Student: The target is a four helix bundle protein from Niastella vici.

Target sequence: MSINTFLDLEVYQLAHKFAMKIFEITHRFPPEEKYSLTDQIRRSSRSIAVNTAEGWGKRLYVGNFKRHLVDGMGSLEESKSWLLFAKDCNYIAIDIYNQLFAEAEVLGSKLRRLYDNWKDFNT

Starting nanobody, numbered sequentially along its chain: EVQLVESGGGLVQAGGSLRLSCAASGFTSSINNAYWYRQAPGKEREWVAAIDTDGGAYYADSVKGRFTISRDNSKNTVYLQMNSLKPEDTAVYYCNVDIPESRVKWKDYWGQGTQVTVSS

Folding the sequences together gives this model.
């Protein structure tokens, strides 16, 4: 499959899906979390996809692309931490937590592979 | 219409093996990521294994080294080889697959489940 836009990147597609699942589950979080846990996890989960897209836009400079991928990896880890809080606060069922954690593990592995395999085309 | 059919469950003695299959049909795209979950009586459903589009495999600690997930993309089928089975592996096993509708639209599908019973 050819990669013409960031929408063609599997990492972007998985990150977007992950962020949308976070958006859906956080609708049920208590109102007191609106400007704390809910806000933070929505911001961090969306940041994974956004960093992938921004890095793609800068991809002619390998260092810039890879820096954004690292930022995406960091946002993924942050999102996993917020998920753990959501589970421990009983905002999400353990079944839902387990599903999202499994998806996060796959996404993290794909981010690392893209980082490791991206090469400067002009050398 | 998309259909997921799990098979390969059954009754086996501790230390035995089973191979589960999850065959997907009724779509024109391909399976993206696939997952196996299980639910024991009175417990929450738990993740068991995942396989990505490149064949990368991921396992819960409780099954690592004993279970192997694999896929055959030509058949849109995902497998779970379960070795060294223990009574605590007794559960209904569910296949869950992502099937893309577009680059940013996905549907998750679940099978009906297949019973695995491990006797001591």
């Amino acid at each position: 499959m050819s990669i013409n836009t960031f929408l063609d990147l599997e990492v972007y597609q998985l990150a977007h899906k992950f962020a949308m699942k976070i958006f859906e589950i956080t609708h049920r979080f208590p109102p007191e979390e609106k400007y704390s846990l809910t806000d933070q996890i929505r911001r961090s989960s969306r940041s994974i996809a956004v960093n992938t897209a921004e890095g793609w836009g800068k991809r002619l400079y390998v260092g810039n692309f890879k820096r954004h991928l690292v930022d995406g990896m960091g946002s993924l880890e942050e999102s996993k931490s917020w998920l753990l809080f959501a589970k421990d606060c009983n905002y999400i069922a353990i079944d839902i937590y387990n599903q999202l954690f499994a998806e996060a593990e796959v996404l993290g592995s794909k981010l690392r592979r893209l980082y490791d395999n991206w090469k400067d085309f002009n050398t | 219409e998309v259909q997921l059919v799990e098979s390969g469950g059954g009754l086996v003695q501790a230390g035995g093996s089973l191979r589960l299959s999850c065959a997907a049909s009724g779509f024109t795209s391909s399976i993206n990521n696939a997952y196996w979950y299980r639910q024991a009586p009175g417990k929450e459903r738990e993740w068991v294994a995942a396989i990505d589009t490149d064949g990368g495999a991921y396992y819960a600690d409780s099954v690592k080294g004993r279970f192997t997930i694999s896929r055959d993309n030509s058949k849109n089928t995902v497998y779970l080889q379960m070795n060294s089975l223990k009574p605590e592996d007794t559960a209904v096993y569910y296949c869950n697959v992502d099937i893309p509708e577009s680059r940013v639209k996905w549907k998750d599908y679940w099978g009906q489940g297949t019973q695995v019973t491990v006797s001591s």

Tutor: All structures and binding changes here are computed predictions, not measurements.

Student: Does R103E in the binder reduce predicted binding?

Tutor: Yes, sharply. Arg103 lies against the target's Leu7, Asp8 and Gln13, forming a salt bridge with Asp8. Glutamate probably turns that attraction into repulsion, though the variant cannot be placed reliably.

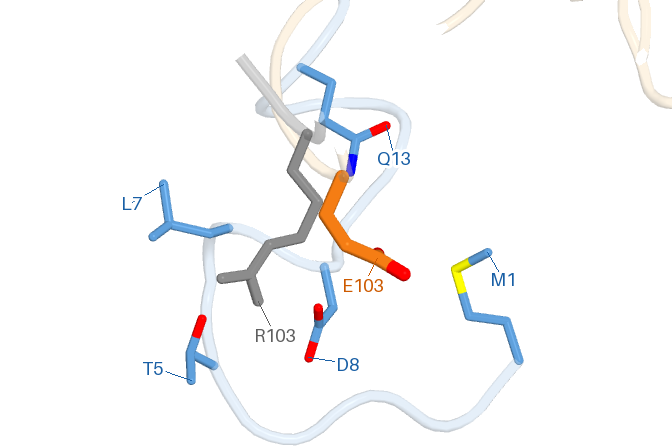
R103E overlaid on the earlier pose, with the old side chain gray, the new one orange, and target residues, including Leu7, Asp8 and Gln13, blue. Throughout, dashed lines are the polar contacts of just the one model drawn; the description keeps to bonds found in a majority of the models.

Student: Should P100L be considered a gain-of-binding variant?

Tutor: Yes, the predicted gain is large, making it the best design so far. Pro100 has no steady contact, and Leu100 only grazes target Gln13. However, binder Arg103 and Trp106 gain hydrogen bonds to Gln13, so removing the rigid proline may let their loop, CDR3, settle better.

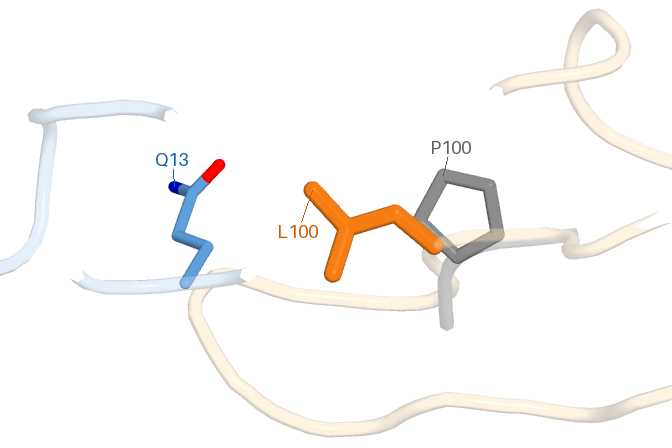
P100L beside target Gln13.

Student: Is binding gained or reduced with D52Y/V104A/D108Y?

Tutor: Greatly reduced in the prediction, with no dependable pose. Beforehand, Asp52 pairs with target Lys110 and Arg113, Val104 meets target Tyr12, Gln13 and His16, and Asp108 has no steady partner. Lost charge pairing and packing could both contribute.

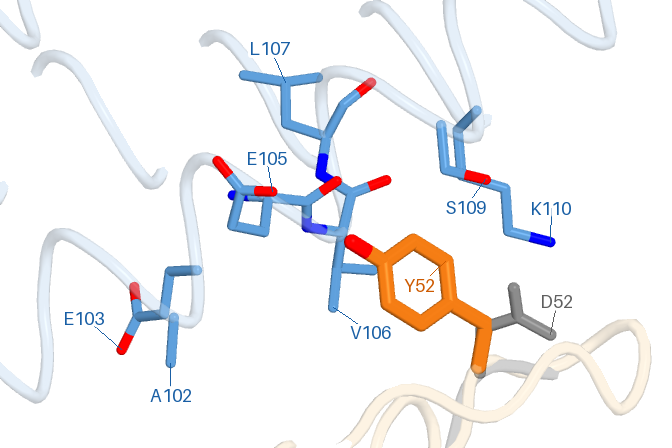
D52Y overlaid on the earlier pose, near target Val106 and Lys110.

Student: Does N32Y reduce binding?

Tutor: Yes, predicted binding falls. Asn32 in CDR1 brushes target Glu10 and Leu14, while tyrosine packs against Glu10 and hydrogen-bonds to it. These contacts don't explain the loss.

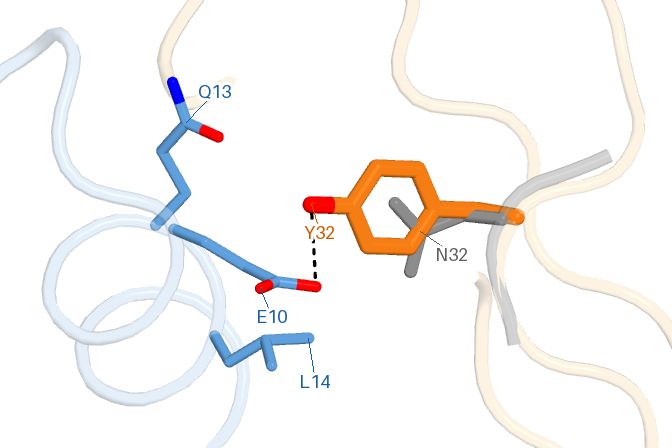
N32Y near target Glu10 and Leu14.

Student: Does Y35W/D54E/D98E count as a gain?

Tutor: No, predicted binding drops steeply, and the pose is uncertain. Tyr35 originally rests on target Ala102 and Glu103. Asp54 pairs with target Lys110 and Arg113, and Asp98 with target Lys17. Every replacement keeps its charge but grows, suggesting a problem of fit.

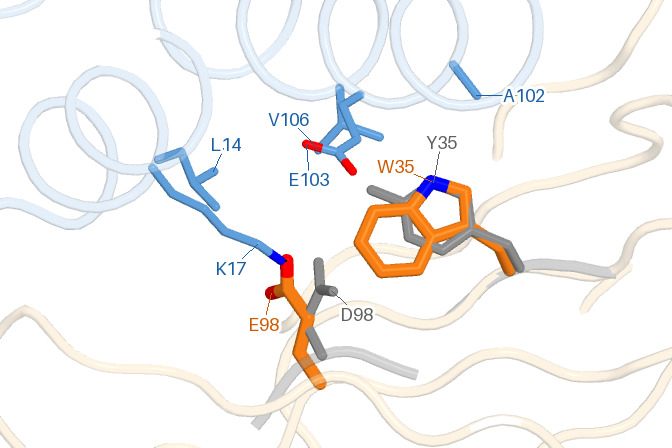
Y35W/D98E near target Lys17, Ala102 and Glu103.

Student: Is binding gained or reduced with N33T/Y58V/K105V?

Tutor: Gained, by prediction, and this becomes the best design so far. Thr33 packs against target Val106, which Asn33 only skims. Val58 trades tyrosine's contacts with target Ser109 for Glu105 while retaining Val106. Binder position 105 has no steady contact either way. The binder's Tyr35 and Trp47 also gain packing nearby, so a snugger fit on this helix may be responsible, though no single replacement can be credited.

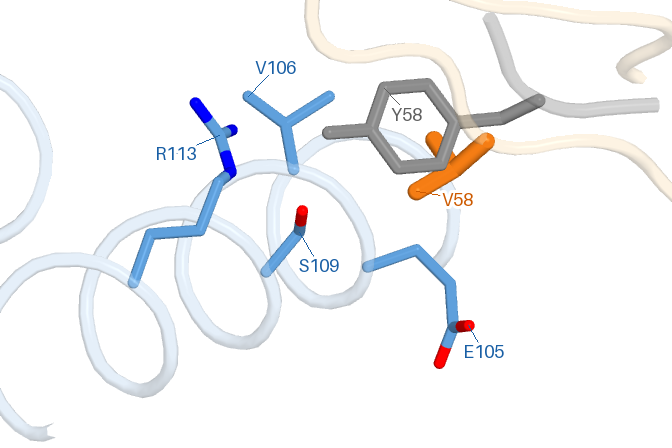
Y58V near target Glu105, Val106 and Ser109.

Student: Does D52W reduce binding to the target?

Tutor: Yes, the computed loss is large. Salt bridges to target Lys110 and Arg113 give way to packing on Glu103 and Val106. The binder shifts, and its Thr33 and Tyr35 lose contacts. This CDR2 position seems to need a small acidic residue.

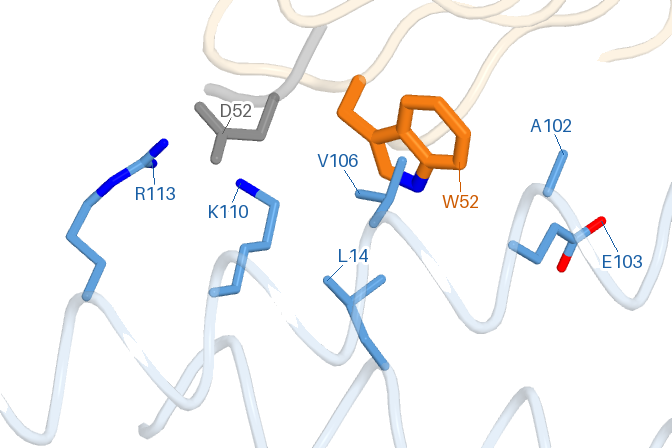
D52W with target Glu103, Val106, Lys110 and Arg113.

Student: Should N32R/L100N/R103I be considered a gain-of-binding variant?

Tutor: No, it loses predicted binding. Arg32 reaches target Leu14 but brings positive charge near Lys17. Asn100 loses the light touch on target Gln13, and Ile103 gives up arginine's contacts, including the bridge to target Asp8. Any of these might hurt.

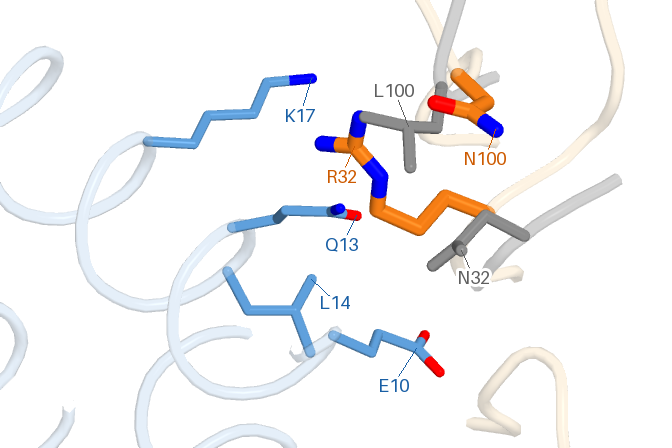
N32R/L100N near target Gln13, Leu14 and Lys17.

Student: Is binding gained or reduced with Y35R/G56R/D98E?

Tutor: Much reduced, as modelled. Arg35 swaps tyrosine's packing for a salt bridge to target Glu103. Position 56 moves from beside target Arg113 to Ala102 and Glu105, and Glu98 pairs with target Lys21 as well as Lys17. But the pose shifts and binder Thr33, Tyr37 and Glu44 lose packing, which may outweigh the new bridges.

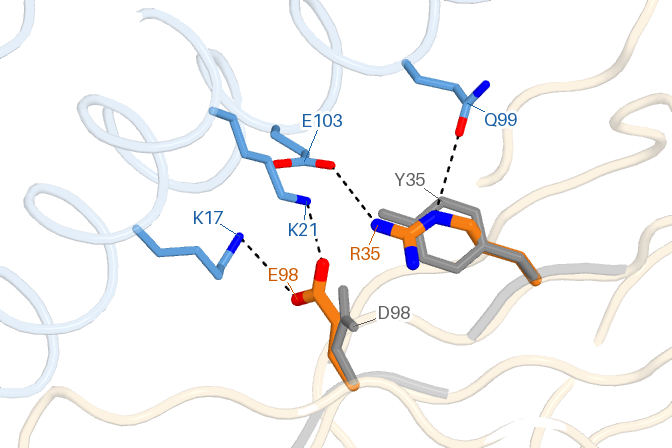
Y35R/D98E near target Lys17, Lys21 and Glu103, with the old binder overlaid on the new pose.

Student: Does T53I reduce binding?

Tutor: No, predicted binding holds, though the replacement isn't kept. Thr53 hydrogen-bonds to target Glu10, which isoleucine hardly reaches, so that bond appears dispensable.

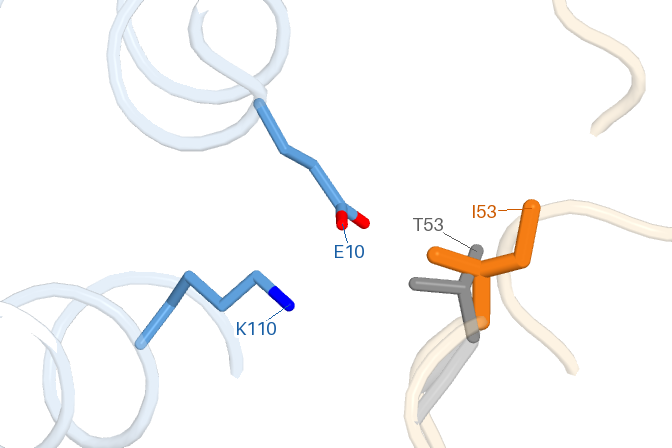
T53I near target Glu10 and Lys110.

Student: Is D52Y/G56E/W106Q a gain-of-binding variant?

Tutor: No, it loses heavily in the prediction and docks differently. Position 52 leaves target Lys110 and Arg113, and position 56 also leaves Arg113, both landing by Lys21 and Gln99. Gln106 hydrogen-bonds to target His27, whereas tryptophan covers Gln13, Leu14 and Lys17. The original pose has probably lost its anchors.

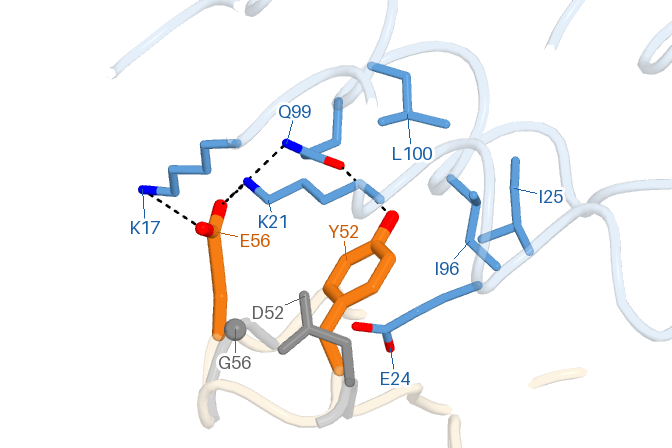
D52Y/G56E near target Lys21 and Gln99, with the old binder overlaid on the new pose.

Student: Is binding gained or reduced with Y35W alone?

Tutor: Predicted binding is strongly reduced. Tryptophan meets target Ala102, Glu103 and Val106 just as tyrosine does, so those contacts don't explain it. Its bulk may disturb other pairings: binder Arg45 loses its bridge to target Asp95, although binder Asp54 gains one to target Arg113.

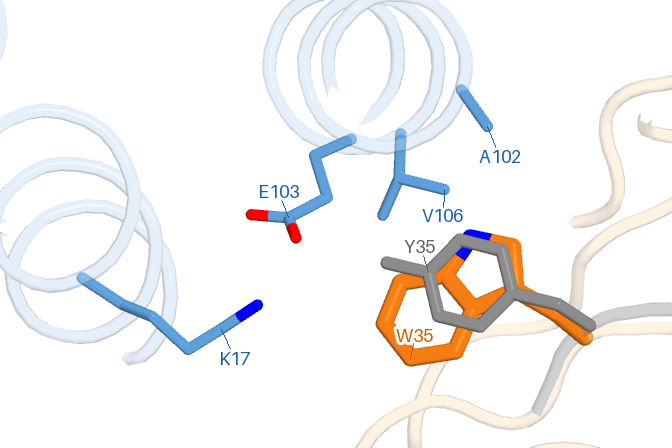
Y35W against target Ala102, Glu103 and Val106.

Student: Does S29L/V105T/W106F reduce binding?

Tutor: Yes, modelled binding weakens. Binder positions 29 and 105 have no steady contacts before or after. Phe106 keeps tryptophan's packing but lacks the ring NH that bonds to the backbone of target Gln13. That is a plausible cause, though not an isolated one.

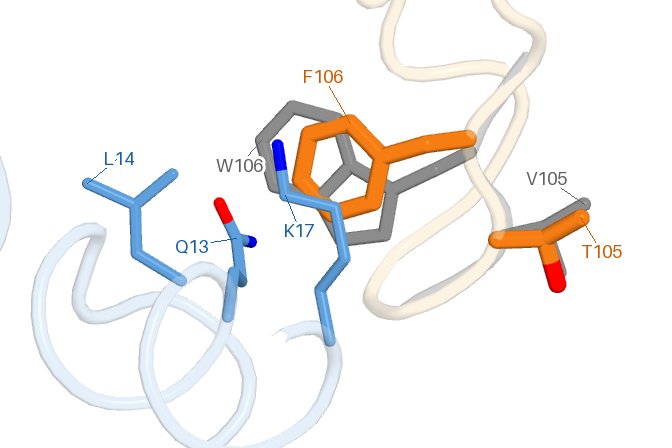
V105T/W106F near target Gln13, Leu14 and Lys17.

Student: Should L100Y be considered a gain?

Tutor: No, it is predicted to be neutral, so leucine stays. Tyrosine turns a glancing contact with target Gln13 into packing and a hydrogen bond to its backbone. Binder Trp106 loses those same interactions, perhaps cancelling the benefit.

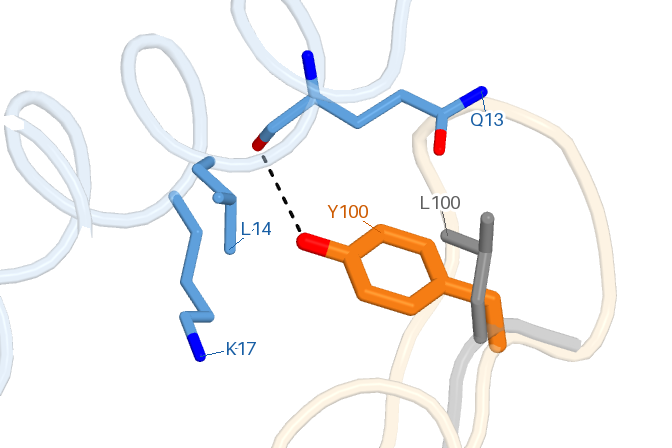
L100Y near target Gln13, Leu14 and Lys17.

Student: Is binding gained or reduced with Y35M/G56A/V104I?

Tutor: Severely reduced in the prediction, with no trustworthy pose to explain why. Methionine removes the ring lying on target Ala102, Glu103 and Val106. The other replacements add bulk near target Arg113 and at Tyr12 and His16.

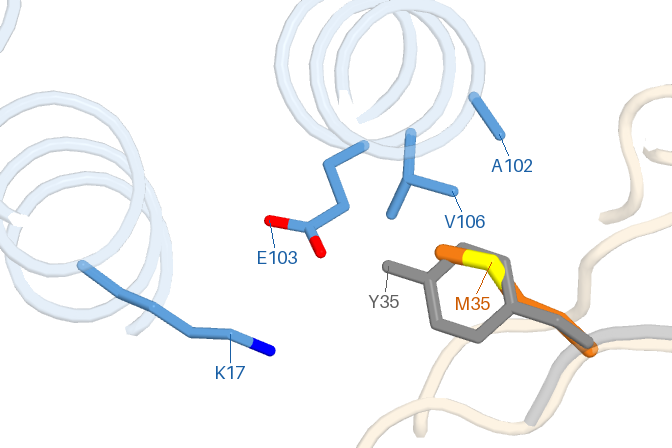
Y35M with target Ala102, Glu103 and Val106.

Student: Does V104I alone reduce binding?

Tutor: No, computed binding holds, and valine stays. Both side chains sit against target Tyr12 and His16. This points to Y35M, G56A or the combination as the source of the previous loss.

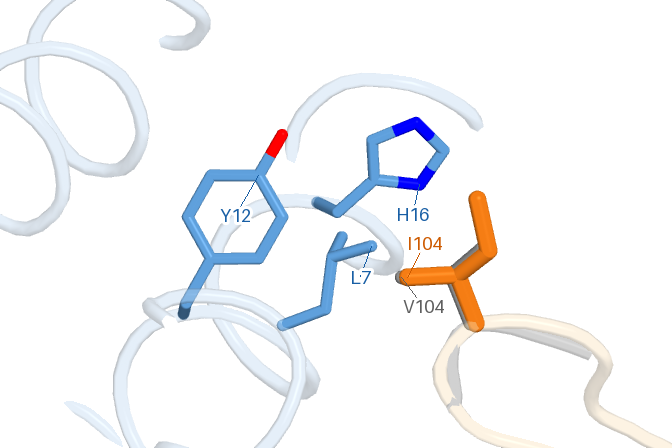
V104I beside target Tyr12 and His16.

Student: Should N32F/Y35V/D98I be considered a gain-of-binding variant?

Tutor: No, it is expected to lose binding. Phe32 packs more fully than asparagine against target Glu10 and Leu14. However, Val35 retains only target Ala102, and Ile98 touches target Lys17 without the former salt bridge. Those losses may outweigh the added packing.

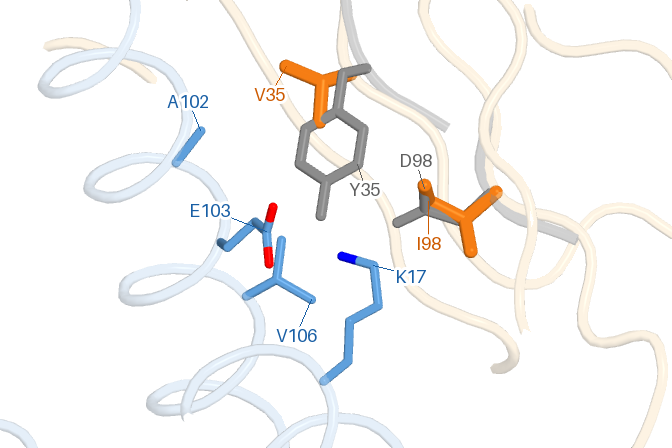
Y35V/D98I near target Lys17 and Ala102.

Student: Which design is best overall?

Tutor: The one carrying N33T/Y58V/P100L/K105V. Its predicted binding is far better than the start's, and its interface is confidently modelled.

Final sequence: EVQLVESGGGLVQAGGSLRLSCAASGFTSSINTAYWYRQAPGKEREWVAAIDTDGGAVYADSVKGRFTISRDNSKNTVYLQMNSLKPEDTAVYYCNVDILESRVVWKDYWGQGTQVTVSS

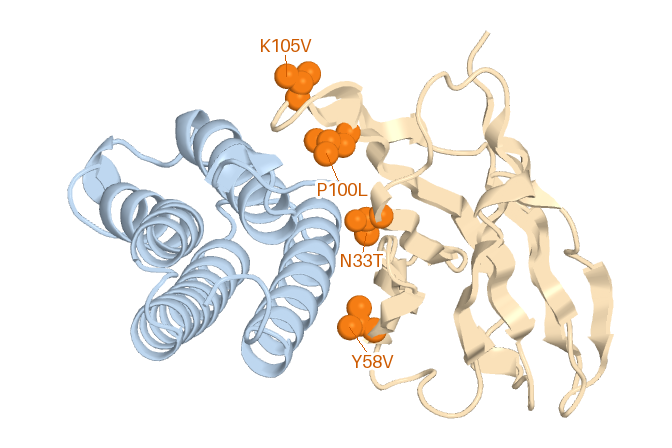
The final complex, with the target pale blue, the binder pale orange and the changed side chains as orange spheres.

Student: What does this target want from a binder?

Tutor: The predictions favor close packing around target Ala102 and Val106, supplied by Thr33, Tyr35, Trp47 and Val58. They also favor complementary charges: Asp52 facing target Lys110 and Arg113, Arg103 facing target Asp8 and, less certainly, Asp98 facing target Lys17. In CDR3, they favor leucine or tyrosine over proline at 100, valine or isoleucine at 104, and probably tryptophan at 106 for both packing and hydrogen bonding.

They argue against aromatics at binder position 52, an acid at 103, bulky residues at 32 and replacing Tyr35, although much of that evidence comes from combined replacements. Extra contacts alone do not ensure better predicted binding, especially when existing ones are displaced.